User: The target is the terminase DNA packaging enzyme large subunit from Mimasvirus, possibly just one domain of it.

Target sequence: MNDIREYIRCRDDIFYFIETYLGLALRGYQIDILFKYLGLSTGRTENIISFRGSGLTTINSCYALWLALFHPDTNICIISPRSNAASFKHSSLYELYSKLENKWDRNNTRYGVCKHFDNSITFENNSKIEFSWDLGNNLRGKHFEVLIYDDLFSNPHDVECFKNTAPCGKKYIITNTELFDDTSEMETYGTVSTYPWYCNPDLTLKWYLTKLNSLGKTEFMLKFGCTRGNSNVKL

Starting binder sequence: MSKKERRKKKREQAEDLEEYVQLALSDAEEFLSSSGGGSSSSSYSDEELDELLDEFVEEDYPELLPAMKDWLRRQMKEYLKE

The two are predicted to dock like this:
């Protein structure tokens, strides 16, 4: 009885799932990003630009885990060409999966997660999440419900690889924290939503002044202002 | 011209974010002193303060992007409570 109630609650409320089973306290802008993912239609792309340390990689992993666990037969791929993780077991995805495995399986044994290795997670409902550092041909011929590209527009070589790769997803999520160029090409793929540093109200004026002094205006705006582009706000 | 227009003009002439924010904090303090009849923000509940500052920022800071308005409101709230 309780297992079914808990399953339905989590299926119907991704925010409850994330807070309860992945142990994360979501900020308002992170909730807004997840609402955009939940509203993403087949054939569409959601582009997110946010500040360094905003948690985009973590949010993408949370969304993938939730989608796979509660939507049977769902294949998801997270592509992180610039991930600093030394192996899959050091990735943000695996870290959150480990929390889920420890907590979810204790409370919801019927709907448990079957762990696999070699850069993937397989679920008892036949869903699968694959993780890749590479944009290359090893993904060719595969079909994904959702493709998530982490930090794609931080490097022009990765963008060139992306353009040459055959489409293999029904929905695309593309997230970035630093851009090598303006947003004009990104806009050709879909809506662009921007979440600069002041979306987090815990980043105070003192924090801003410290970072600005340490980095200089140009580097600060690249890392925390979400733009090489135009800012019409004096602040 | 009105006090509101003079304050907005002064903020628009601020040279950096630090000056802009310090002017805004001072204005928020003045706003609460005149609005509630009380002299202290501690006489408001969190919800009451949120509502007052939301109205103040929306009316007096129309030039700011929505996320910056929310950020500034949070800075005002923390300042007024400390």
């Amino acid at each position: 009885m309780n297992d079914i109630r808990e399953y339905i609650r989590c299926r119907d409320d991704i925010f409850y799932f994330i807070e309860t089973y992945l142990g994360l306290a979501l900020r308002g802008y992170q909730i807004d990003i997840l609402f955009k993912y939940l509203g993403l239609s087949t054939g569409r792309t959601e582009n997110i630009i946010s500040f360094r340390g905003s948690g985009l990689t973590t949010i993408n992993s949370c969304y993938a885990l939730w989608l796979a666990l509660f939507h049977p037969d769902t294949n998801i791929c997270i592509i992180s060409p610039r991930s600093n993780a030394a192996s899959f077991k050091h990735s943000s995805l695996y870290e959150l999966y480990s929390k889920l495995e420890n907590k979810w399986d204790r409370n919801n044994t019927r709907y448990g997660v079957c762990k696999h290795f070699d850069n993937s997670i397989t679920f008892e409902n036949n869903s699968k999440i694959e993780f890749s550092w590479d944009l290359g041909n090893n993904l060719r011929g595969k079909h994904f419900e959702v493709l998530i590209y982490d930090d794609l527009f931080s490097n022009p070589h990765d963008v060139e690889c992306f353009k040459n790769t055959a489409p293999c997803g029904k929905k695309y999520i593309i997230t970035n924290t630093e851009l090598f160029d303006d947003t004009s090409e990104m806009e050709t793929y879909g809506t662009v939503s921007t979440y600069p540093w002041y979306c987090n109200p815990d980043l105070t004026l003192k924090w801003y002044l410290t970072k600005l002094n340490s980095l200089g205006k140009t580097e600060f705006m690249l890392k925390f202002g979400c733009t090489r582009g135009n800012s019409n706000v004096k602040l | 011209m009105s006090k509101k227009e003079r304050r907005k003009k002064k903020r628009e002439q601020a040279e950096d974010l630090e000056e802009y924010v310090q002017l805004a904090l001072s204005d928020a303090e003045e706003f609460l002193s005149s609005s509630g009849g009380g002299s202290s923000s501690s006489s408001y509940s969190d919800e009451e303060l949120d509502e007052l500052l939301d109205e103040f920022v929306e009316e007096d800071y129309p030039e700011l992007l929505p996320a910056m308005k929310d950020w500034l409101r949070r800075q005002m709230k923390e300042y007024l409570k400390e």

Model: Every structure and binding effect discussed here is a computed prediction, not a measurement.

User: Is a binder mutant with Glu12 to Arg, Val21 to Glu and Met68 to Arg predicted to bind worse than the starting design?

Model: Yes, far worse, and it cannot be placed reliably on the target. Originally, Glu12 only grazes target Lys234, while Val21 rests on target Leu205 and Met68 on Tyr198 and Leu235. Charging those hydrophobic contacts may be costly, but no mutation can be blamed individually. The start remains the working design.

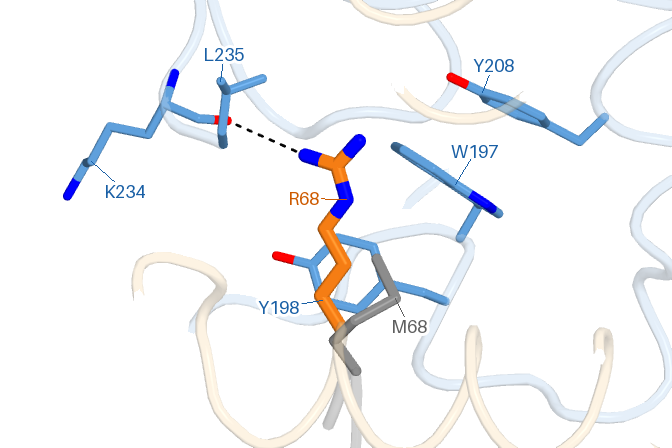
Met68 to Arg near target Tyr198 and Leu235, with the old side chain gray, the new one orange and target residues blue. Only one of the repeated predictions is pictured each time, with dashes for its possible hydrogen bonds; the description keeps to bonds found in a majority of the models.

User: With Leu65 to Phe, Ala67 to Leu and Met68 to Gln, does the binder become less sticky?

Model: Yes, less sticky in the prediction. Phe65 loses leucine's contact with target Val233, and Leu67 lies against target Cys199 instead of Tyr198. Gln68 keeps methionine's partners and adds a hydrogen bond to Tyr198, evidently without rescuing the combination.

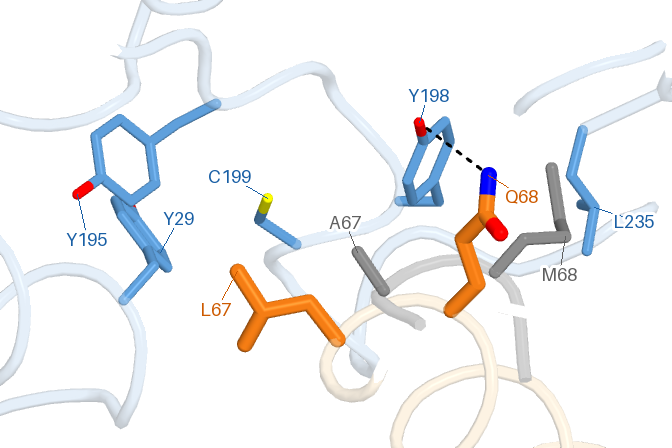
Met68 to Gln and Ala67 to Leu near target Tyr198, Cys199 and Leu235.

User: Do Met68 to Tyr and Arg74 to Met leave affinity intact?

Model: No, predicted affinity drops. Tyr68 still meets target Tyr198 and Leu235. Met74 still touches target Pro201 but, being uncharged, loses arginine's salt bridge to Asp202. That loss or tyrosine's bulk could be responsible.

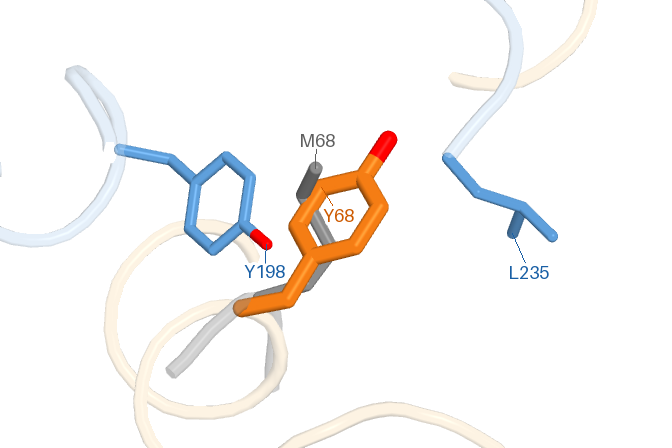
Met68 to Tyr beside target Tyr198 and Leu235.

User: Does Tyr20 to Phe favour binding or disfavour it?

Model: It is predicted to favour it. Tyr20, in the binder's second helix, has no lasting target contact, whereas Phe20 settles against target Leu235, which binder Leu17 releases. Without its hydroxyl, the ring probably suits that nonpolar neighbour better. Binder Trp71 also gains target Leu205, and Leu65 gains Lys234. This becomes the working design.

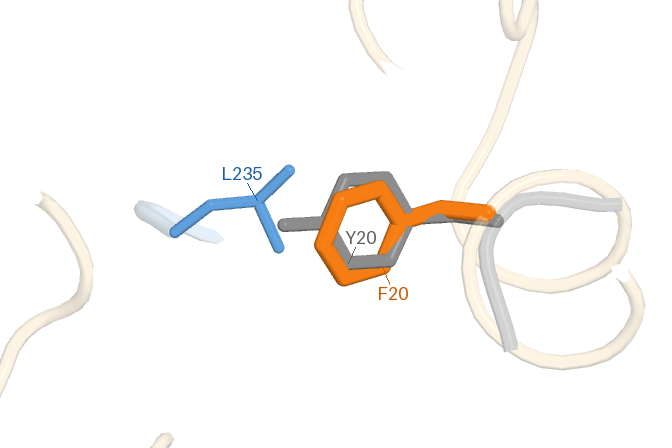
Tyr20 to Phe beside target Leu235.

User: Is the Leu17 to Glu mutant a worse binder than the working design?

Model: Yes, it is predicted to be much worse. Leu17 nestles against target Trp197, Tyr208 and Val233. Glu17 instead hydrogen-bonds to Tyr208 and touches Met221. The binder shifts, gaining a salt bridge from its Asp16 to target Lys217, but its Val21 and Trp71 leave target Leu205. The new polar contacts apparently fail to repay the lost packing here.

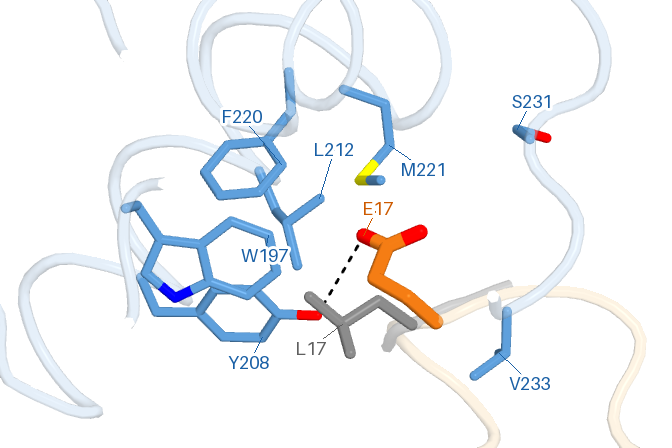
Leu17 to Glu near target Trp197, Tyr208 and Met221, with the old binder overlaid on the new pose.

User: Do Ser41 to Ala and Gln75 to Glu make the binder less sticky?

Model: Yes, it is expected to hold less well. Loop position 41 stays off the target either way. In the fourth helix, Gln75 hydrogen-bonds to the backbone of target Pro201. Glutamate cannot donate that bond, and instead touches target Leu205 and bonds to its backbone.

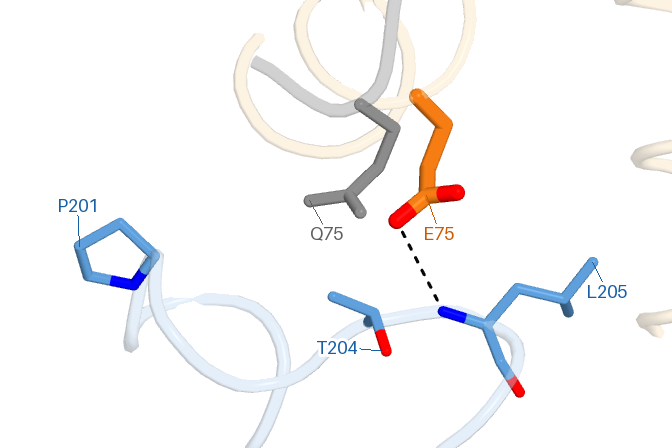
Gln75 to Glu near target Pro201, Thr204 and Leu205.

User: Does affinity survive Leu65 to Pro?

Model: No, computed affinity falls. Leu65 lies against target Lys234, while Pro65 only brushes Tyr198. Binder Phe20 loses target Leu235 and Gln75 loses its bond to Pro201, suggesting that a stiffer loop disturbs this arrangement.

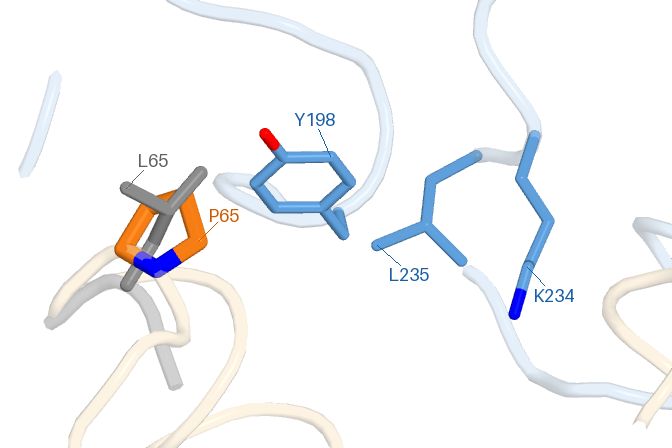
Leu65 to Pro near target Tyr198, Lys234 and Leu235.

User: Does Val21 to Ile help or hinder binding?

Model: It is predicted to hinder it. The larger side chain moves from target Leu205 to Tyr208. Binder Asp16 pairs with target Lys217 and Glu18 engages Tyr208 and Leu212, but the Phe20 and Gln75 contacts disappear again, which may outweigh those gains.

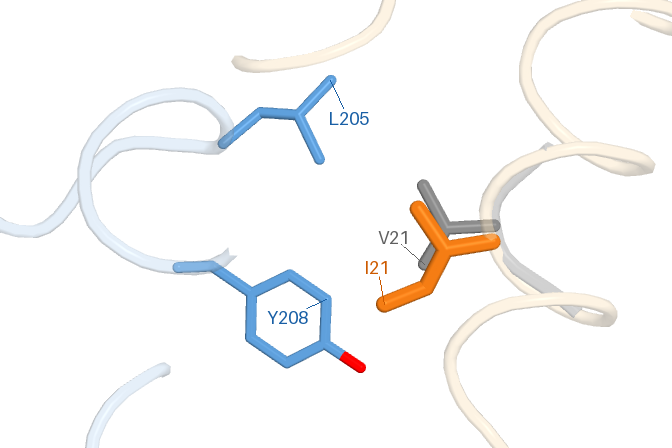
Val21 to Ile near target Leu205 and Tyr208, with the old binder overlaid on the new pose.

User: Is Gln75 to Glu alone worse than the working design?

Model: Yes, by a wide predicted margin. The hydrogen bond again moves from the backbone of target Pro201 to that of Leu205. It seems a poor exchange in this setting, though the contacts don't explain so large a drop.

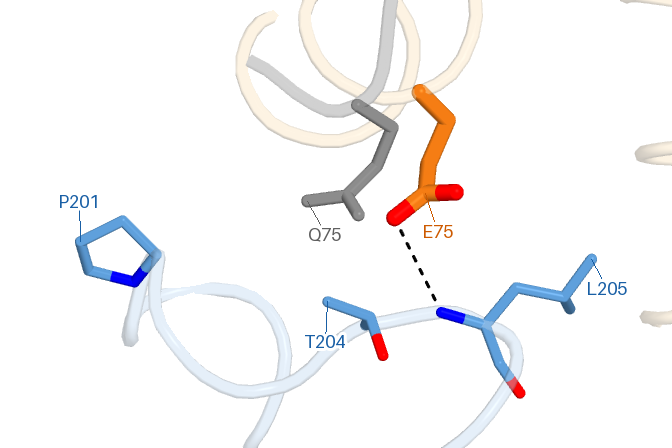
Gln75 to Glu alongside target Pro201, Thr204 and Leu205.

User: With Leu17 to Ala, Leu64 to Val and Gln75 to Glu, is the binder less sticky?

Model: Yes, far less in the prediction, with no dependable bound arrangement. Alanine is probably too short to replace Leu17 against target Trp197 and Tyr208, and valine trims the loop residue resting on Leu235. Glu75 is also harmful alone, so the blame cannot be divided.

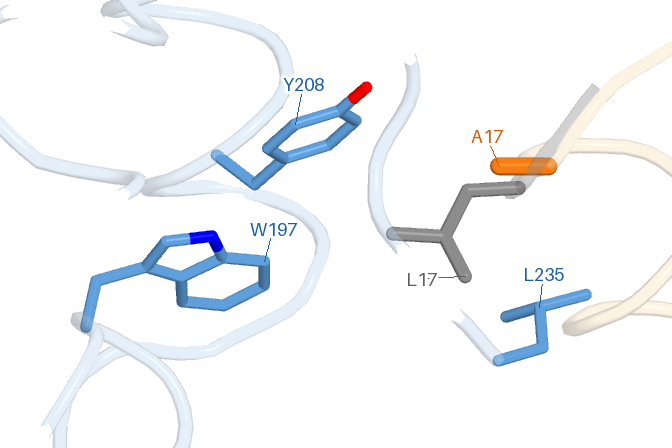
Leu17 to Ala near target Trp197, Tyr208 and Leu235, with the mutant overlaid on the earlier pose.

User: Does Asp60 to Asn preserve affinity?

Model: No, modelled affinity declines. This third-helix position makes no persistent target contact with either residue, so the contacts offer no explanation.

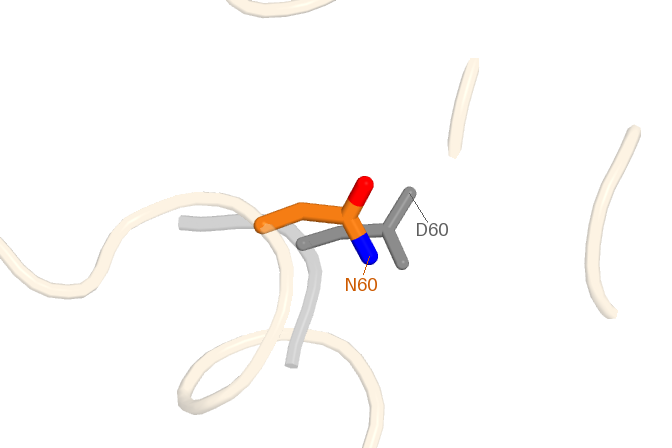
Asp60 to Asn, with no target residue close enough to draw.

User: Do Leu17 to Ala, Leu64 to Ser and Ala67 to Phe favour binding?

Model: They are predicted to disfavour it strongly, leaving the binder's placement uncertain. Both leucines give up hydrophobic bulk at the interface, while a large ring replaces the alanine against target Tyr198. Lost packing and crowding are both plausible causes.

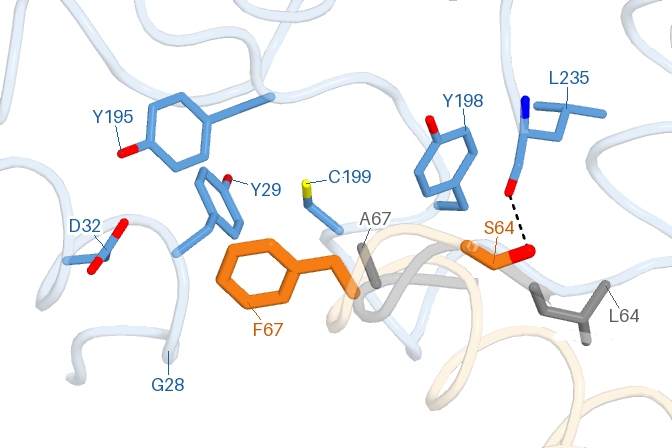
Ala67 to Phe and Leu64 to Ser near target Tyr198, Cys199 and Leu235.

User: Does the mutant with Gln22 to Asp and Glu63 to Ser bind worse?

Model: Yes, the prediction is worse. Gln22 skims target Leu205 and Glu63 skims Leu235, and neither shorter replacement keeps hold. Binder Leu65 also loses target Lys234, so the edges of the interface may matter.

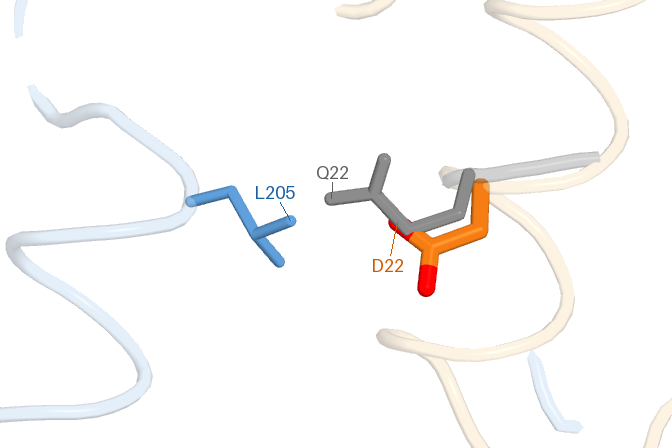
Gln22 to Asp near target Leu205.

User: Does Leu64 to Thr reduce stickiness?

Model: Yes, sharply, according to the prediction. Thr64 keeps the contact with target Leu235 and adds hydrogen bonds to its backbone. However, the binder shifts: its Glu18 leaves target Leu209 for Leu212, Val21 leaves Leu205 for Tyr208, and Leu65 releases Lys234. The other side chains may be poorly matched to that placement.

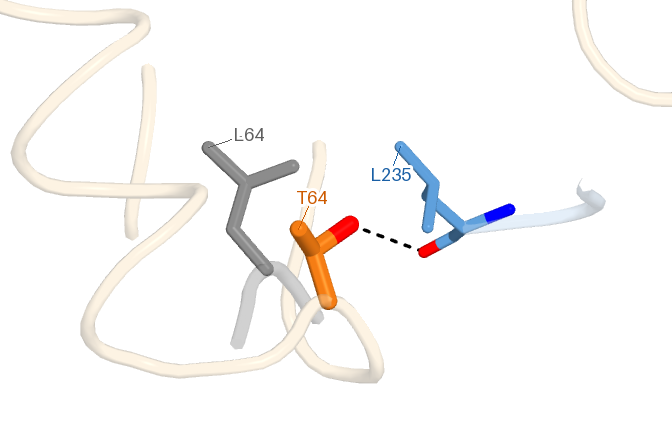
Leu64 to Thr beside target Leu235.

User: Do Leu17 to Glu, Leu64 to Thr and Gln75 to Glu together leave affinity intact?

Model: No, predicted affinity actually increases, although each is very damaging alone. The binder shifts, and Glu17 now hydrogen-bonds to both target Trp197 and Tyr208, lying against them and Met221. Glu75 trades target Pro201 for contact with Thr204 and Leu205, bonding to the latter's backbone, while Thr64 only grazes Leu235. Binder Asp16 forms a salt bridge with target Lys217, and Val21 leaves Leu205 for Tyr208.

The mutations may jointly support a placement where the carboxylates find good hydrogen-bond donors. All three join Phe20 in the working design.

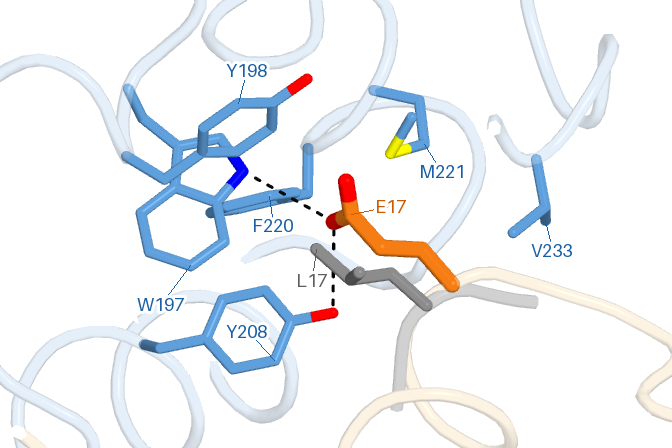
Leu17 to Glu near target Trp197, Tyr208 and Met221, with the old binder overlaid on the new pose.

User: Do Leu65 to Glu and Trp71 to Tyr favour binding or disfavour it?

Model: They heavily disfavour predicted binding, and no trustworthy complex emerges. Leu65 now only brushes target Tyr198, but Trp71 lies against Trp197, Tyr198 and Leu205 and hydrogen-bonds to the Leu203 backbone. Tyrosine probably cannot reproduce that fit, though the new loop charge may contribute.

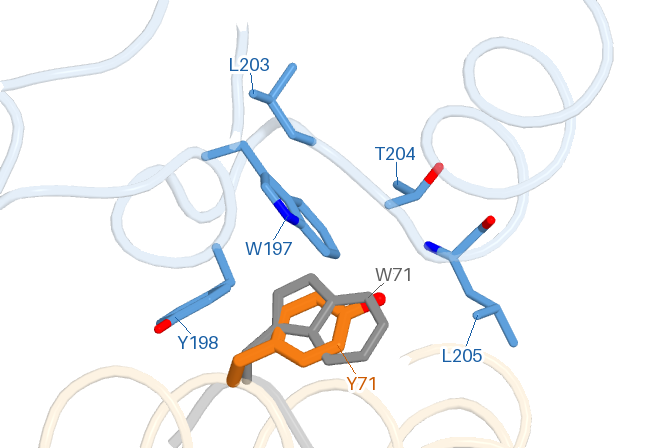
Trp71 to Tyr among target Trp197, Tyr198, Leu203 and Leu205.

User: Is the mutant with Val21 to Ile and Leu65 to Pro worse than the working design?

Model: No, it is predicted to be better. Ile21 keeps valine's contact with target Tyr208 and also reaches Trp197. Pro65 leaves Tyr198 to rest on target Leu235, and binder Glu18 gains packing against Tyr208. Each mutation hurts alone on the earlier design, so the shifted placement, their pairing or both may explain the reversal. Both are kept.

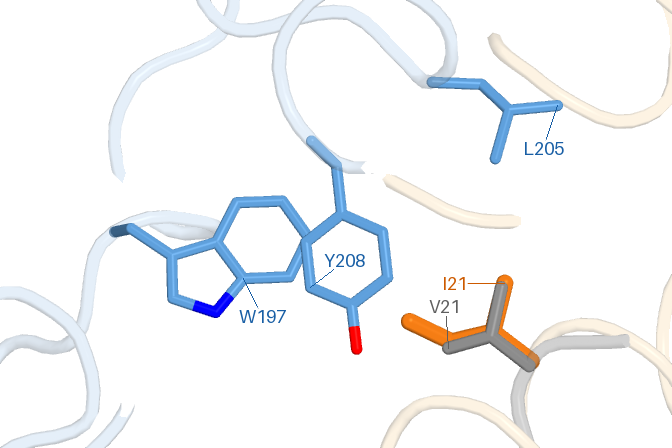
Val21 to Ile near target Trp197, Leu205 and Tyr208.

User: Which design is best overall, and what does this target want?

Model: That last mutant is best, with a confidently modelled interface and far better predicted binding than the start. It carries Leu17 to Glu, Tyr20 to Phe, Val21 to Ile, Leu64 to Thr, Leu65 to Pro and Gln75 to Glu.

Final sequence: MSKKERRKKKREQAEDEEEFIQLALSDAEEFLSSSGGGSSSSSYSDEELDELLDEFVEEDYPETPPAMKDWLRREMKEYLKE

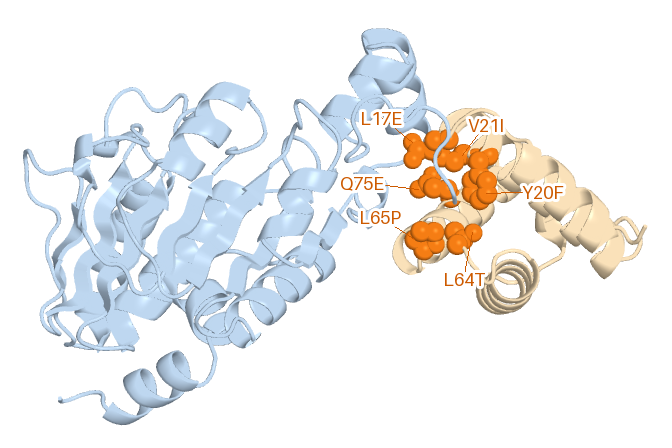
The final complex, with the target pale blue, the binder pale orange and side chains that differ from the start as orange spheres.

The predictions favour hydrophobic cover for target Trp197, Tyr198, Leu205, Tyr208 and Leu235. The binder supplies it with a large, hydrogen-bonding Trp71, nonpolar Phe20, Ile21, Leu25, Pro65 and Met68, and a small Ala67. Around that core they favour acidic side chains with specific partners: Glu17 at target Trp197 and Tyr208, Asp16 and Glu18 at Lys217, and Glu75 at the Leu205 backbone. Binder Thr64 hydrogen-bonds to the target's Leu235 backbone.

They discourage combinations that shrink position 17 to alanine, charge 21 and 68, enlarge 67, or replace Trp71 or Arg74, although none of these changes is tested alone. Above all, they favour keeping Glu17, Thr64 and Glu75 as a set, with Ile21 and Pro65 added on that background, since an extra hydrogen bond by itself does not ensure better predicted binding.